Mutations in a minibinder against a Chloroflexota ester cyclase

The target, an ester cyclase from Chloroflexota: MAPGRGRKMSKENKDIVRRFLTELQNNKNLEIINELVSDDFVGHTAEIRGTAELKKVVGDNLSAFPVATITIEAQASEDDLVFTRYTTEGVHEGVYRGVAPTMEPVSYTVDTIHHLAGGKITEGWRIVDRLDIVHQIGAVT

The starting binder, 66 residues long: MKILVNFKSEEAYELFVDFFAKLFGLSKKKVKKVIERMKKEKGGFYLEELWDELQAIYEEEYEKEQ

Predicted starting complex, target first:
């Protein structure tokens, strides 16, 4: 009974993260953060503390690439961790890290790790090659 | 944070290794070697311990390139 429960929780955690990412990125639904993310959330790679800061960071990214969509390429879980790789495809239509909109298409891979407790995301790690994005929008050749 | 990691899934392990290799600019082989050493010595490892170890390796390699 206990081993089967552990595997069920891992599948549930993957579904929570998948729903989080797709609602946030594809449906531009910032309010999903209130439903699925813990108030004491910590984002390690961007030094985010709490859901208000997370909304700001995500909102800024959505402003830069408002029509972007994601496709989840791979996902796995181990214990309370979920590992996700997704591809973002979009157009540079807003300010991105100080670079004015160029209308250039972008396509890039993002890797994330999320920790969950009690059905909510409590910690996150996100990797994206920002220099690659800057190259794609034509700032460097 | 105290997140204990003990891989049972090959898929999760490979994604985890890819993540940290990308994060620290290290080869996947080097990351796997560190993980296997930590597991042998401690049975499992805390995520923050791996982070600190890989950060130290990154900083050592940065110093050699100056």
């Amino acid at each position: 009974m206990a081993p089967g429960r552990g595997r069920k929780m891992s599948k549930e955690n993957k579904d929570i993260v998948r729903r989080f990412l797709t609602e946030l990125q594809n449906n531009k639904n910032l309010e999903i953060i209130n439903e699925l993310v813990s108030d004491d959330f910590v984002g390690h790679t961007a030094e985010i503390r709490g859901t208000a800061e997370l909304k700001k960071v995500v909102g800024d990214n959505l402003s830069a690439f408002p029509v972007a969509t994601i496709t989840i390429e791979a996902q796995a879980s181990e214990d309370d961790l979920v590992f996700t790789r997704y591809t973002t495809e979009g157009v540079h239509e807003g300010v991105y890290r100080g670079v004015a909109p160029t209308m250039e298409p972008v396509s890039y891979t993002v890797d994330t790790i999320h920790h969950l407790a009690g059905g909510k995301i409590t910690e996150g790690w996100r990797i994206v090659d920002r220099l690659d994005i800057v190259h794609q929008i034509g700032a460097v050749t | 944070m105290k997140i204990l990691v003990n891989f049972k899934s090959e898929e999760a392990y490979e994604l985890f290794v890819d993540f940290f290799a990308k994060l620290f600019g290290l080869s996947k082989k080097k990351v796997k070697k560190v993980i296997e050493r930590m597991k042998k010595e401690k049975g499992g490892f805390y995520l923050e311990e791996l982070w600190d170890e890989l950060q130290a390796i990154y900083e050592e390699e940065y110093e050699k390139e100056q």

The site lay mostly on the target's β-strands, where Leu81, Phe83, Ile113, Trp125 and Ile127 formed a hydrophobic surface, with the charged Glu78, Asp79, Arg85 and Asp111 nearby. The binder's first helix presented Leu15, Phe16, Phe19 and Leu23 to this surface, while its Asp18 and Lys22 formed salt bridges with target Arg85 and Asp111. Its N-terminal loop contributed Ile3 and backbone hydrogen bonds to target Glu78, and its third helix laid Leu47 and Trp51 against target Trp125.

All structures and binding effects described here came from computational prediction, not from experiment. Each design was made from, and compared with, the best binder up to that point, called the template.

1. I3T+N6D+K8A was predicted to be deleterious. The binder could not be placed reliably, so only the old contacts offered clues. In its N-terminal loop, Ile3 had rested on target Leu81, His115 and Trp125, which a smaller, polar threonine would probably cover less well. N6D also put an acid at a position near target Glu78 and Asp79.

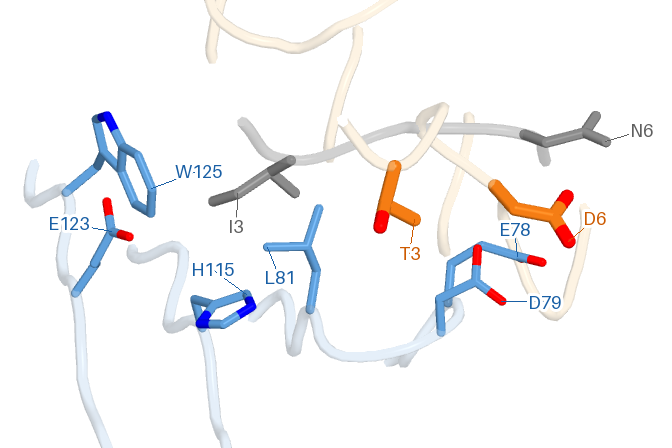
I3T and N6D laid onto the template's pose, with old side chains gray, new ones orange and target residues blue, including Asp79, Leu81 and Trp125. Here and below, any dashes link polar atoms that lie close in one sampled model; the text goes by what most predictions agree on, which may be fewer bonds.

2. L15N+W51L came out as deleterious in the prediction, with no trustworthy binding mode. Binder Leu15 had covered target Ala74, Gln75, Ala76 and Phe83, and binder Trp51 had met target Trp125. Making one polar and the other smaller plausibly weakened hydrophobic packing from both helices.

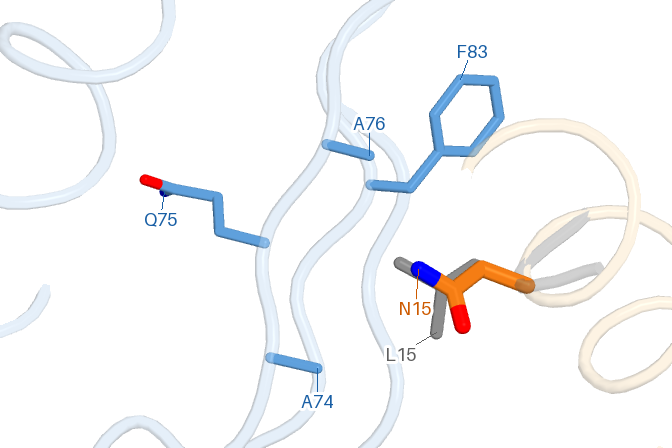
L15N on the template's pose, beside target Ala74, Gln75, Ala76 and Phe83.

3. For F7Y+E11W, the predicted effect was deleterious, and the pose was uncertain. Binder Phe7 had lain against target Glu78 and Phe83, and binder Glu11 against target Ala76. The added hydroxyl may have been hard to bury, or the indole too bulky.

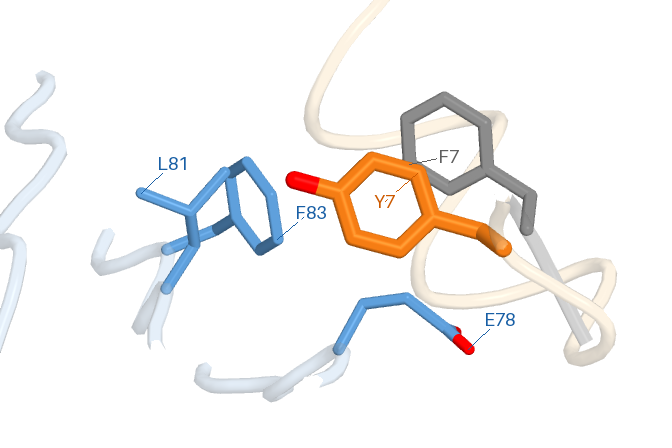
F7Y on the template's pose, with target Glu78, Leu81 and Phe83.

4. L4D+L23F was predicted to be neutral and was not kept. On the first helix, Phe23 preserved the leucine's contact with target Ile127 and also reached target Thr45, while loop position 4 lost its faint contact with target Asp79. Binder Asp18 came close to target Asp111, a repulsion that may have offset the extra packing.

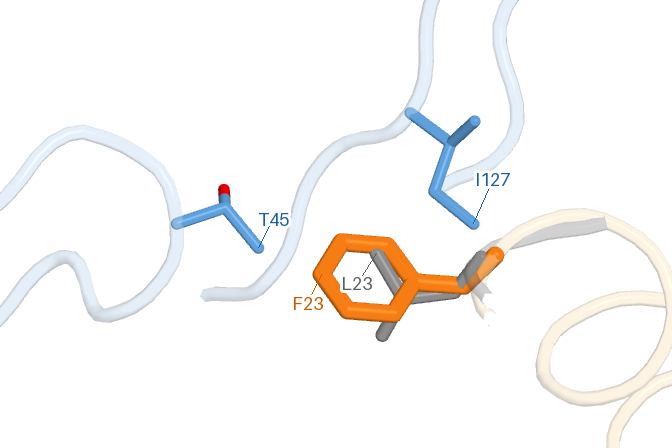
L23F with target Thr45 and Ile127.

5. The prediction for K8H+F19Y was deleterious, and no dependable complex emerged. Binder Phe19 had sat among target Asp111, Thr112, Ile113, Trp125 and Ile127, where a hydroxyl might be poorly accommodated. Binder Lys8 had bonded to target Glu78 through its backbone, which histidine could also do, making F19Y the likelier cause.

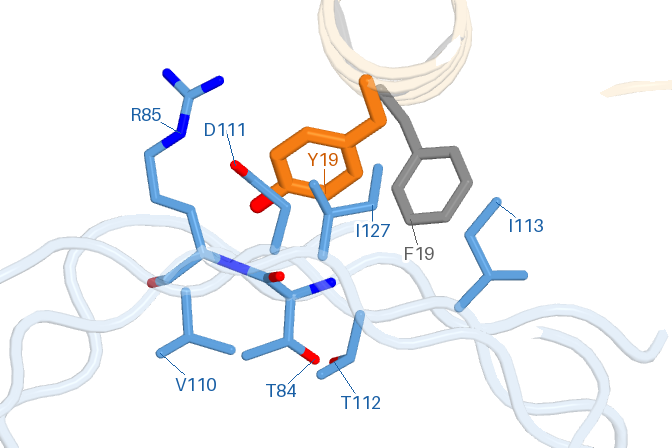
F19Y on the template's pose, among target residues including Asp111, Ile113 and Ile127.

6. I3M+F7Y was computed to be deleterious, leaving the binder's placement in doubt. Methionine kept position 3 hydrophobic but lacked the branched shape that had fitted target Leu81, His115 and Trp125. Since F7Y also appeared in design 3, the tyrosine could equally have been responsible.

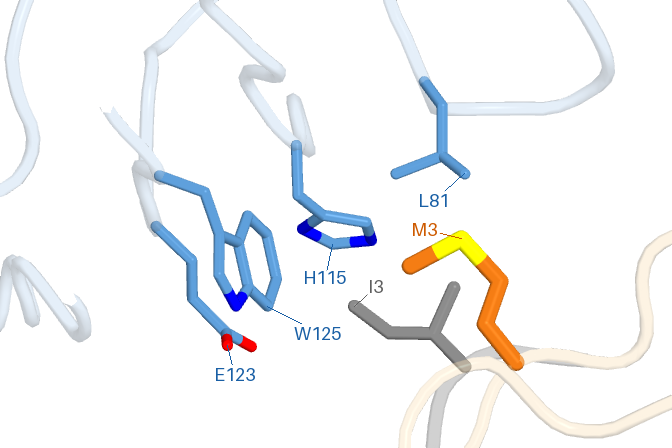
I3M with target Leu81, His115, Glu123 and Trp125.

7. E11M+L15V had a deleterious predicted effect and gave no reliable pose. Both helix positions had faced target Ala76. Valine is shorter than leucine and less favorable in a helix, so it may have failed to span the target surface from Ala74 to Phe83.

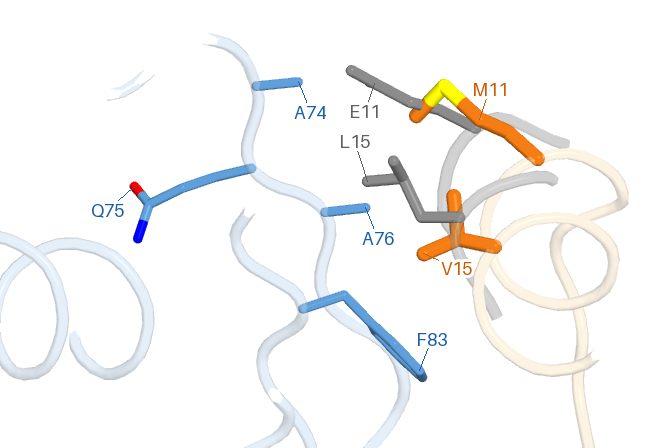
L15V and E11M with target Ala74, Gln75, Ala76 and Phe83.

8. Together, E11D+F16M+L23E were predicted to be deleterious. The complex was too uncertain to interpret, but binder Phe16 and Leu23 had contacted target Phe83 and Ile127, respectively. A carboxylate facing that isoleucine seemed the clearest liability, although any of these first-helix mutations could have contributed.

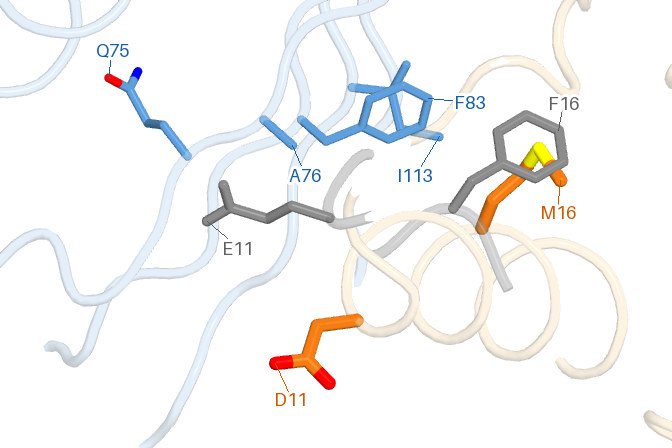
F16M and E11D with target Gln75, Ala76, Phe83 and Ile113.

9. F7M+S9N was predicted to be beneficial and became the template. In the binder's loop, Met7 retained the contacts with target Glu78 and Phe83, and Asn9 retained the backbone hydrogen bond to that glutamate. Binder Phe19 additionally reached target Arg126. A flexible methionine may have let the loop settle better, but the nearly unchanged contacts did not explain the gain.

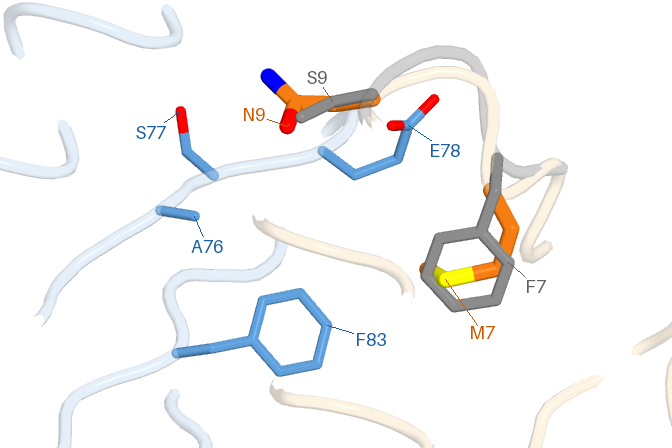
F7M and S9N with target Ala76, Ser77, Glu78 and Phe83.

10. N6R+E11D+F19G was modelled as deleterious. Binder Arg6 gained a salt bridge to target Asp79, but Gly19 only grazed target Arg85 and Asp111, and the binder shifted, bringing its Phe16 and Leu47 onto target Ile113. Losing the ring and putting glycine in a helix probably outweighed the new charge pair.

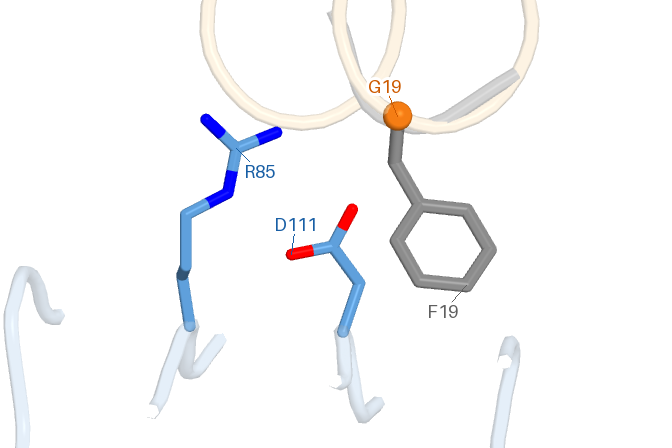
F19G near target Arg85 and Asp111, with the old binder laid onto the new pose.

11. With L4R+F16L the predicted effect was beneficial, and both mutations were carried forward. Binder Arg4 made no persistent contact, while Leu16 still rested on target Phe83. Elsewhere, binder Met7 exchanged packing against target Glu78 for a backbone hydrogen bond, and binder Lys22 and Trp51 gained packing against target Asp111 and Thr45. The smaller leucine may have seated the helix better, or arginine may have complemented the target's acidic edge.

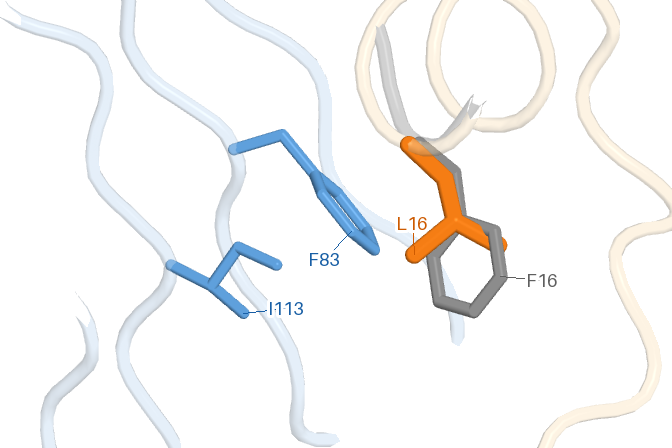
F16L with target Phe83 and Ile113.

12. E11S+F19L was predicted to be deleterious. Binder Leu19 still touched target Asp111, Ile113 and Ile127 but no longer reached Trp125 or Arg126, and position 11 was peripheral before and after. This suggested that position 19 needed the reach of a phenyl ring as well as its hydrophobicity.

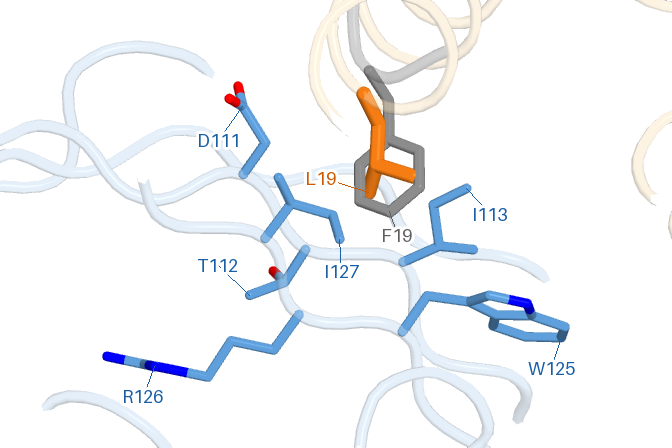
F19L among target residues including Ile113, Trp125, Arg126 and Ile127.

13. E10P+G44R+Y46L, predicted to be beneficial, became the template. Arg44 formed a salt bridge to target Asp79 from a binder loop position that had made no lasting contact. Binder Lys22 gained a hydrogen bond to the backbone of target Thr109 and no longer sat near the like-charged target Arg85. The salt bridge was an attractive explanation, but Pro10 and Leu46, though off the interface, may have helped by shaping the binder.

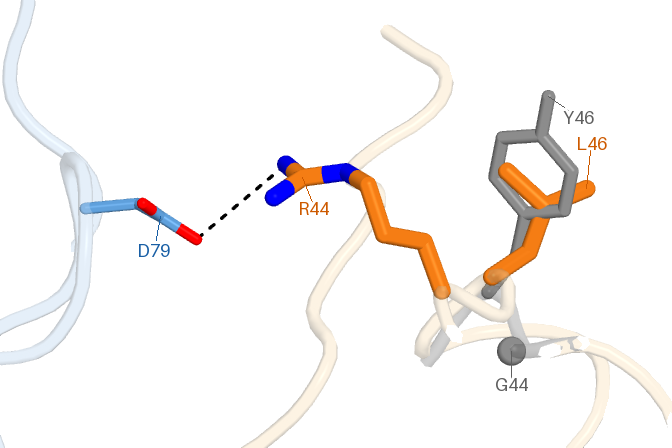
G44R and Y46L with target Asp79.

14. The computed effect of I3R+L15H was deleterious. Binder Arg3 gave up the isoleucine's packing and merely brushed target Asp80 and His115. Binder His15 kept target Phe83 but lost Ala74 and Gln75. At both positions, a polar side chain apparently fitted less well than the aliphatic one.

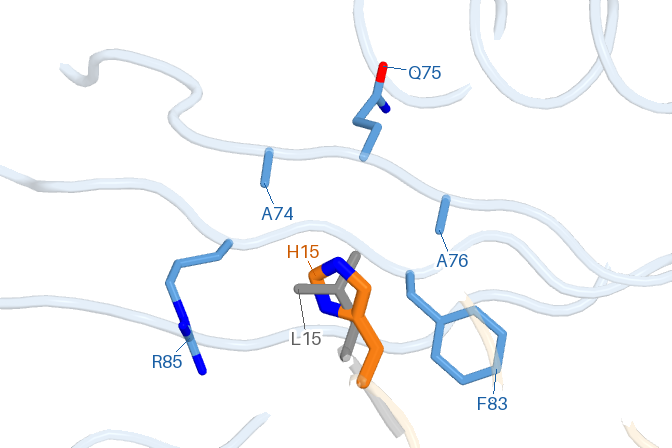
L15H beside target residues including Ala74, Gln75 and Phe83.

15. N6R+K29E+I35V was neutral in the prediction, so the template stayed. Binder Arg6 only skimmed target Glu78 and Asp79, without the salt bridge seen in design 10. Positions 29 and 35, on the binder's second helix, remained off the interface, consistent with the lack of effect.

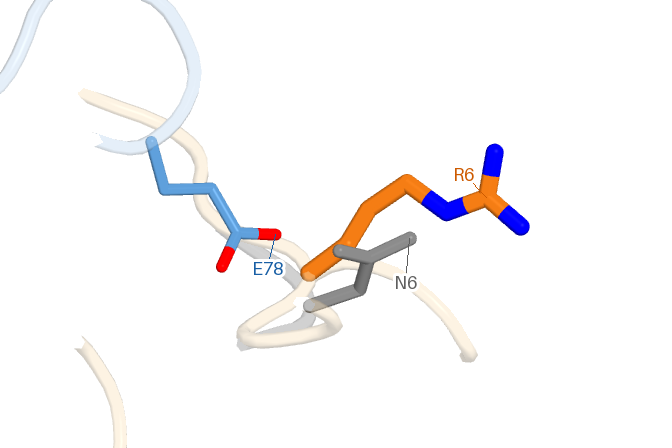
N6R with target Glu78.

16. L15T+F20L was predicted to be strongly deleterious. Binder Thr15 retained only target Phe83, and Leu20 lost the phenylalanine's light contact with target Ile113. Binder Lys22 and Trp51 also came away from target Ile127 and Thr45. A short, β-branched threonine probably filled its space poorly, though F20L may also have disturbed the binder's own packing.

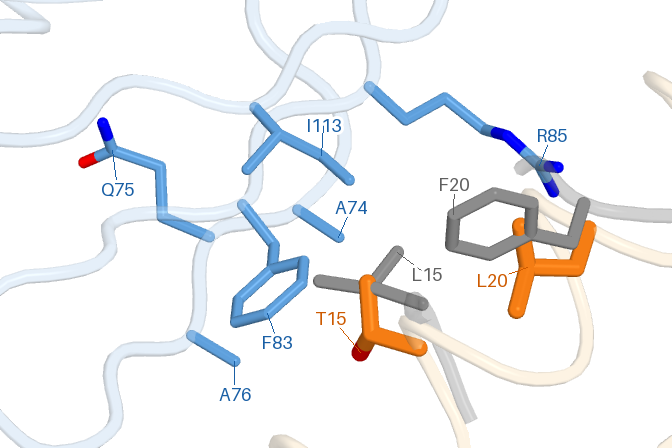
L15T and F20L with target residues including Ala74, Gln75, Phe83 and Ile113.

17. For M1Y+L15V, the prediction was strongly deleterious. Tyr1, at the binder's N-terminus, gained packing against target His115 and Thr122, but Val15 lost target Ala74 and Gln75, and binder Phe19 lost target Arg126. Valine shed the same contacts as the similarly shaped threonine, suggesting that being nonpolar was not enough at position 15.

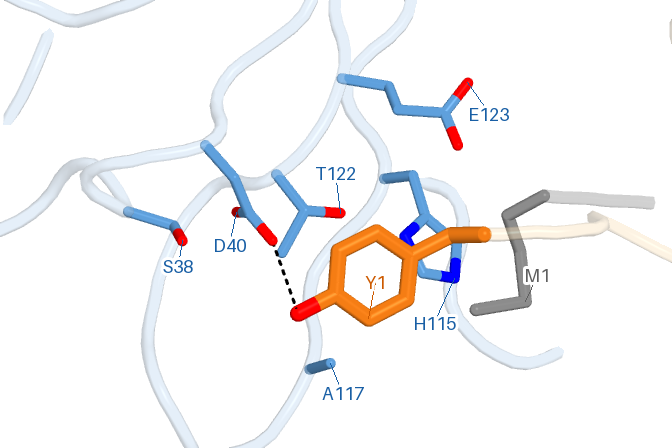
M1Y near target residues including His115, Thr122 and Glu123.

18. R4Y+L15Y was predicted to be deleterious. Binder Tyr4 lost the arginine's marginal contact with target Asp79. Binder Tyr15 left target Ala74 and Gln75 to lie along Phe83, Thr84 and Arg85, hydrogen bonding to that arginine's backbone. Meanwhile, binder Met7 and Asp18 lost packing against target Phe83 and Arg85, so the larger ring may have made its contacts at their expense.

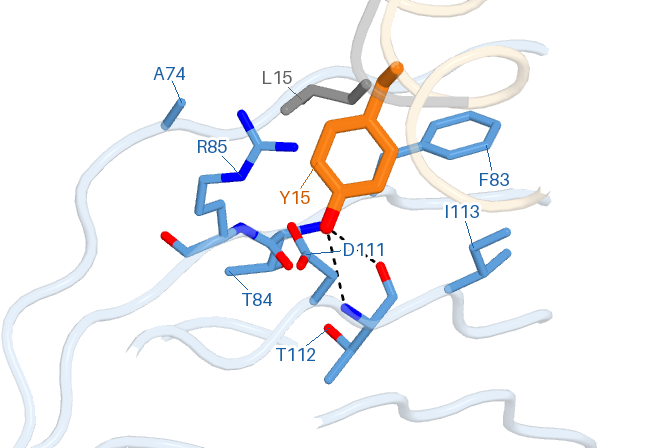
L15Y with target residues including Ala74, Phe83, Thr84 and Arg85.

The best binder overall was design 13, which carried L4R+F7M+S9N+E10P+F16L+G44R+Y46L. Together these mutations were predicted to be strongly beneficial relative to the start, and the interface was modelled with confidence.

Its sequence: MKIRVNMKNPEAYELLVDFFAKLFGLSKKKVKKVIERMKKEKGRFLLEELWDELQAIYEEEYEKEQ

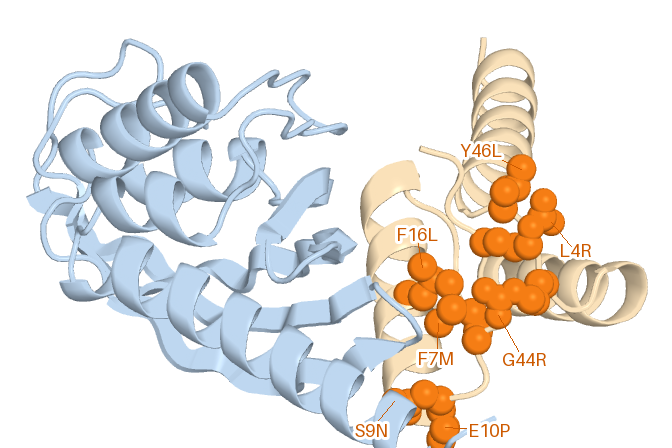
The whole final complex, with the target pale blue, the binder pale orange and the side chains that differ from the start as orange spheres.

Against this target, the predictions favored closely fitted hydrophobic side chains on the strands: binder Ile3 on target Leu81, His115 and Trp125; binder Leu15 on target Ala74, Gln75 and Phe83; and binder Phe19 across target Asp111, Ile113 and Trp125 to Ile127. Every design that altered one of these binder residues was predicted to be deleterious, although each also carried other mutations. Around them, binder Met7, Ala12 and Leu16 covered target Phe83, binder Leu23 met target Ile127, and binder Leu47 and Trp51 covered target Trp125.

At the rim, the favored binder offered the backbone of residues 7 to 9 to target Glu78, and paired its Asp18, Lys22 and Arg44 with target Arg85, Asp111 and Asp79, respectively. The predictions argued against polar residues at binder position 3, against polar, β-branched or aromatic replacements at 15, and against shrinking or hydroxylating the ring at 19. New contacts at the periphery did not make up for disturbing that hydrophobic fit.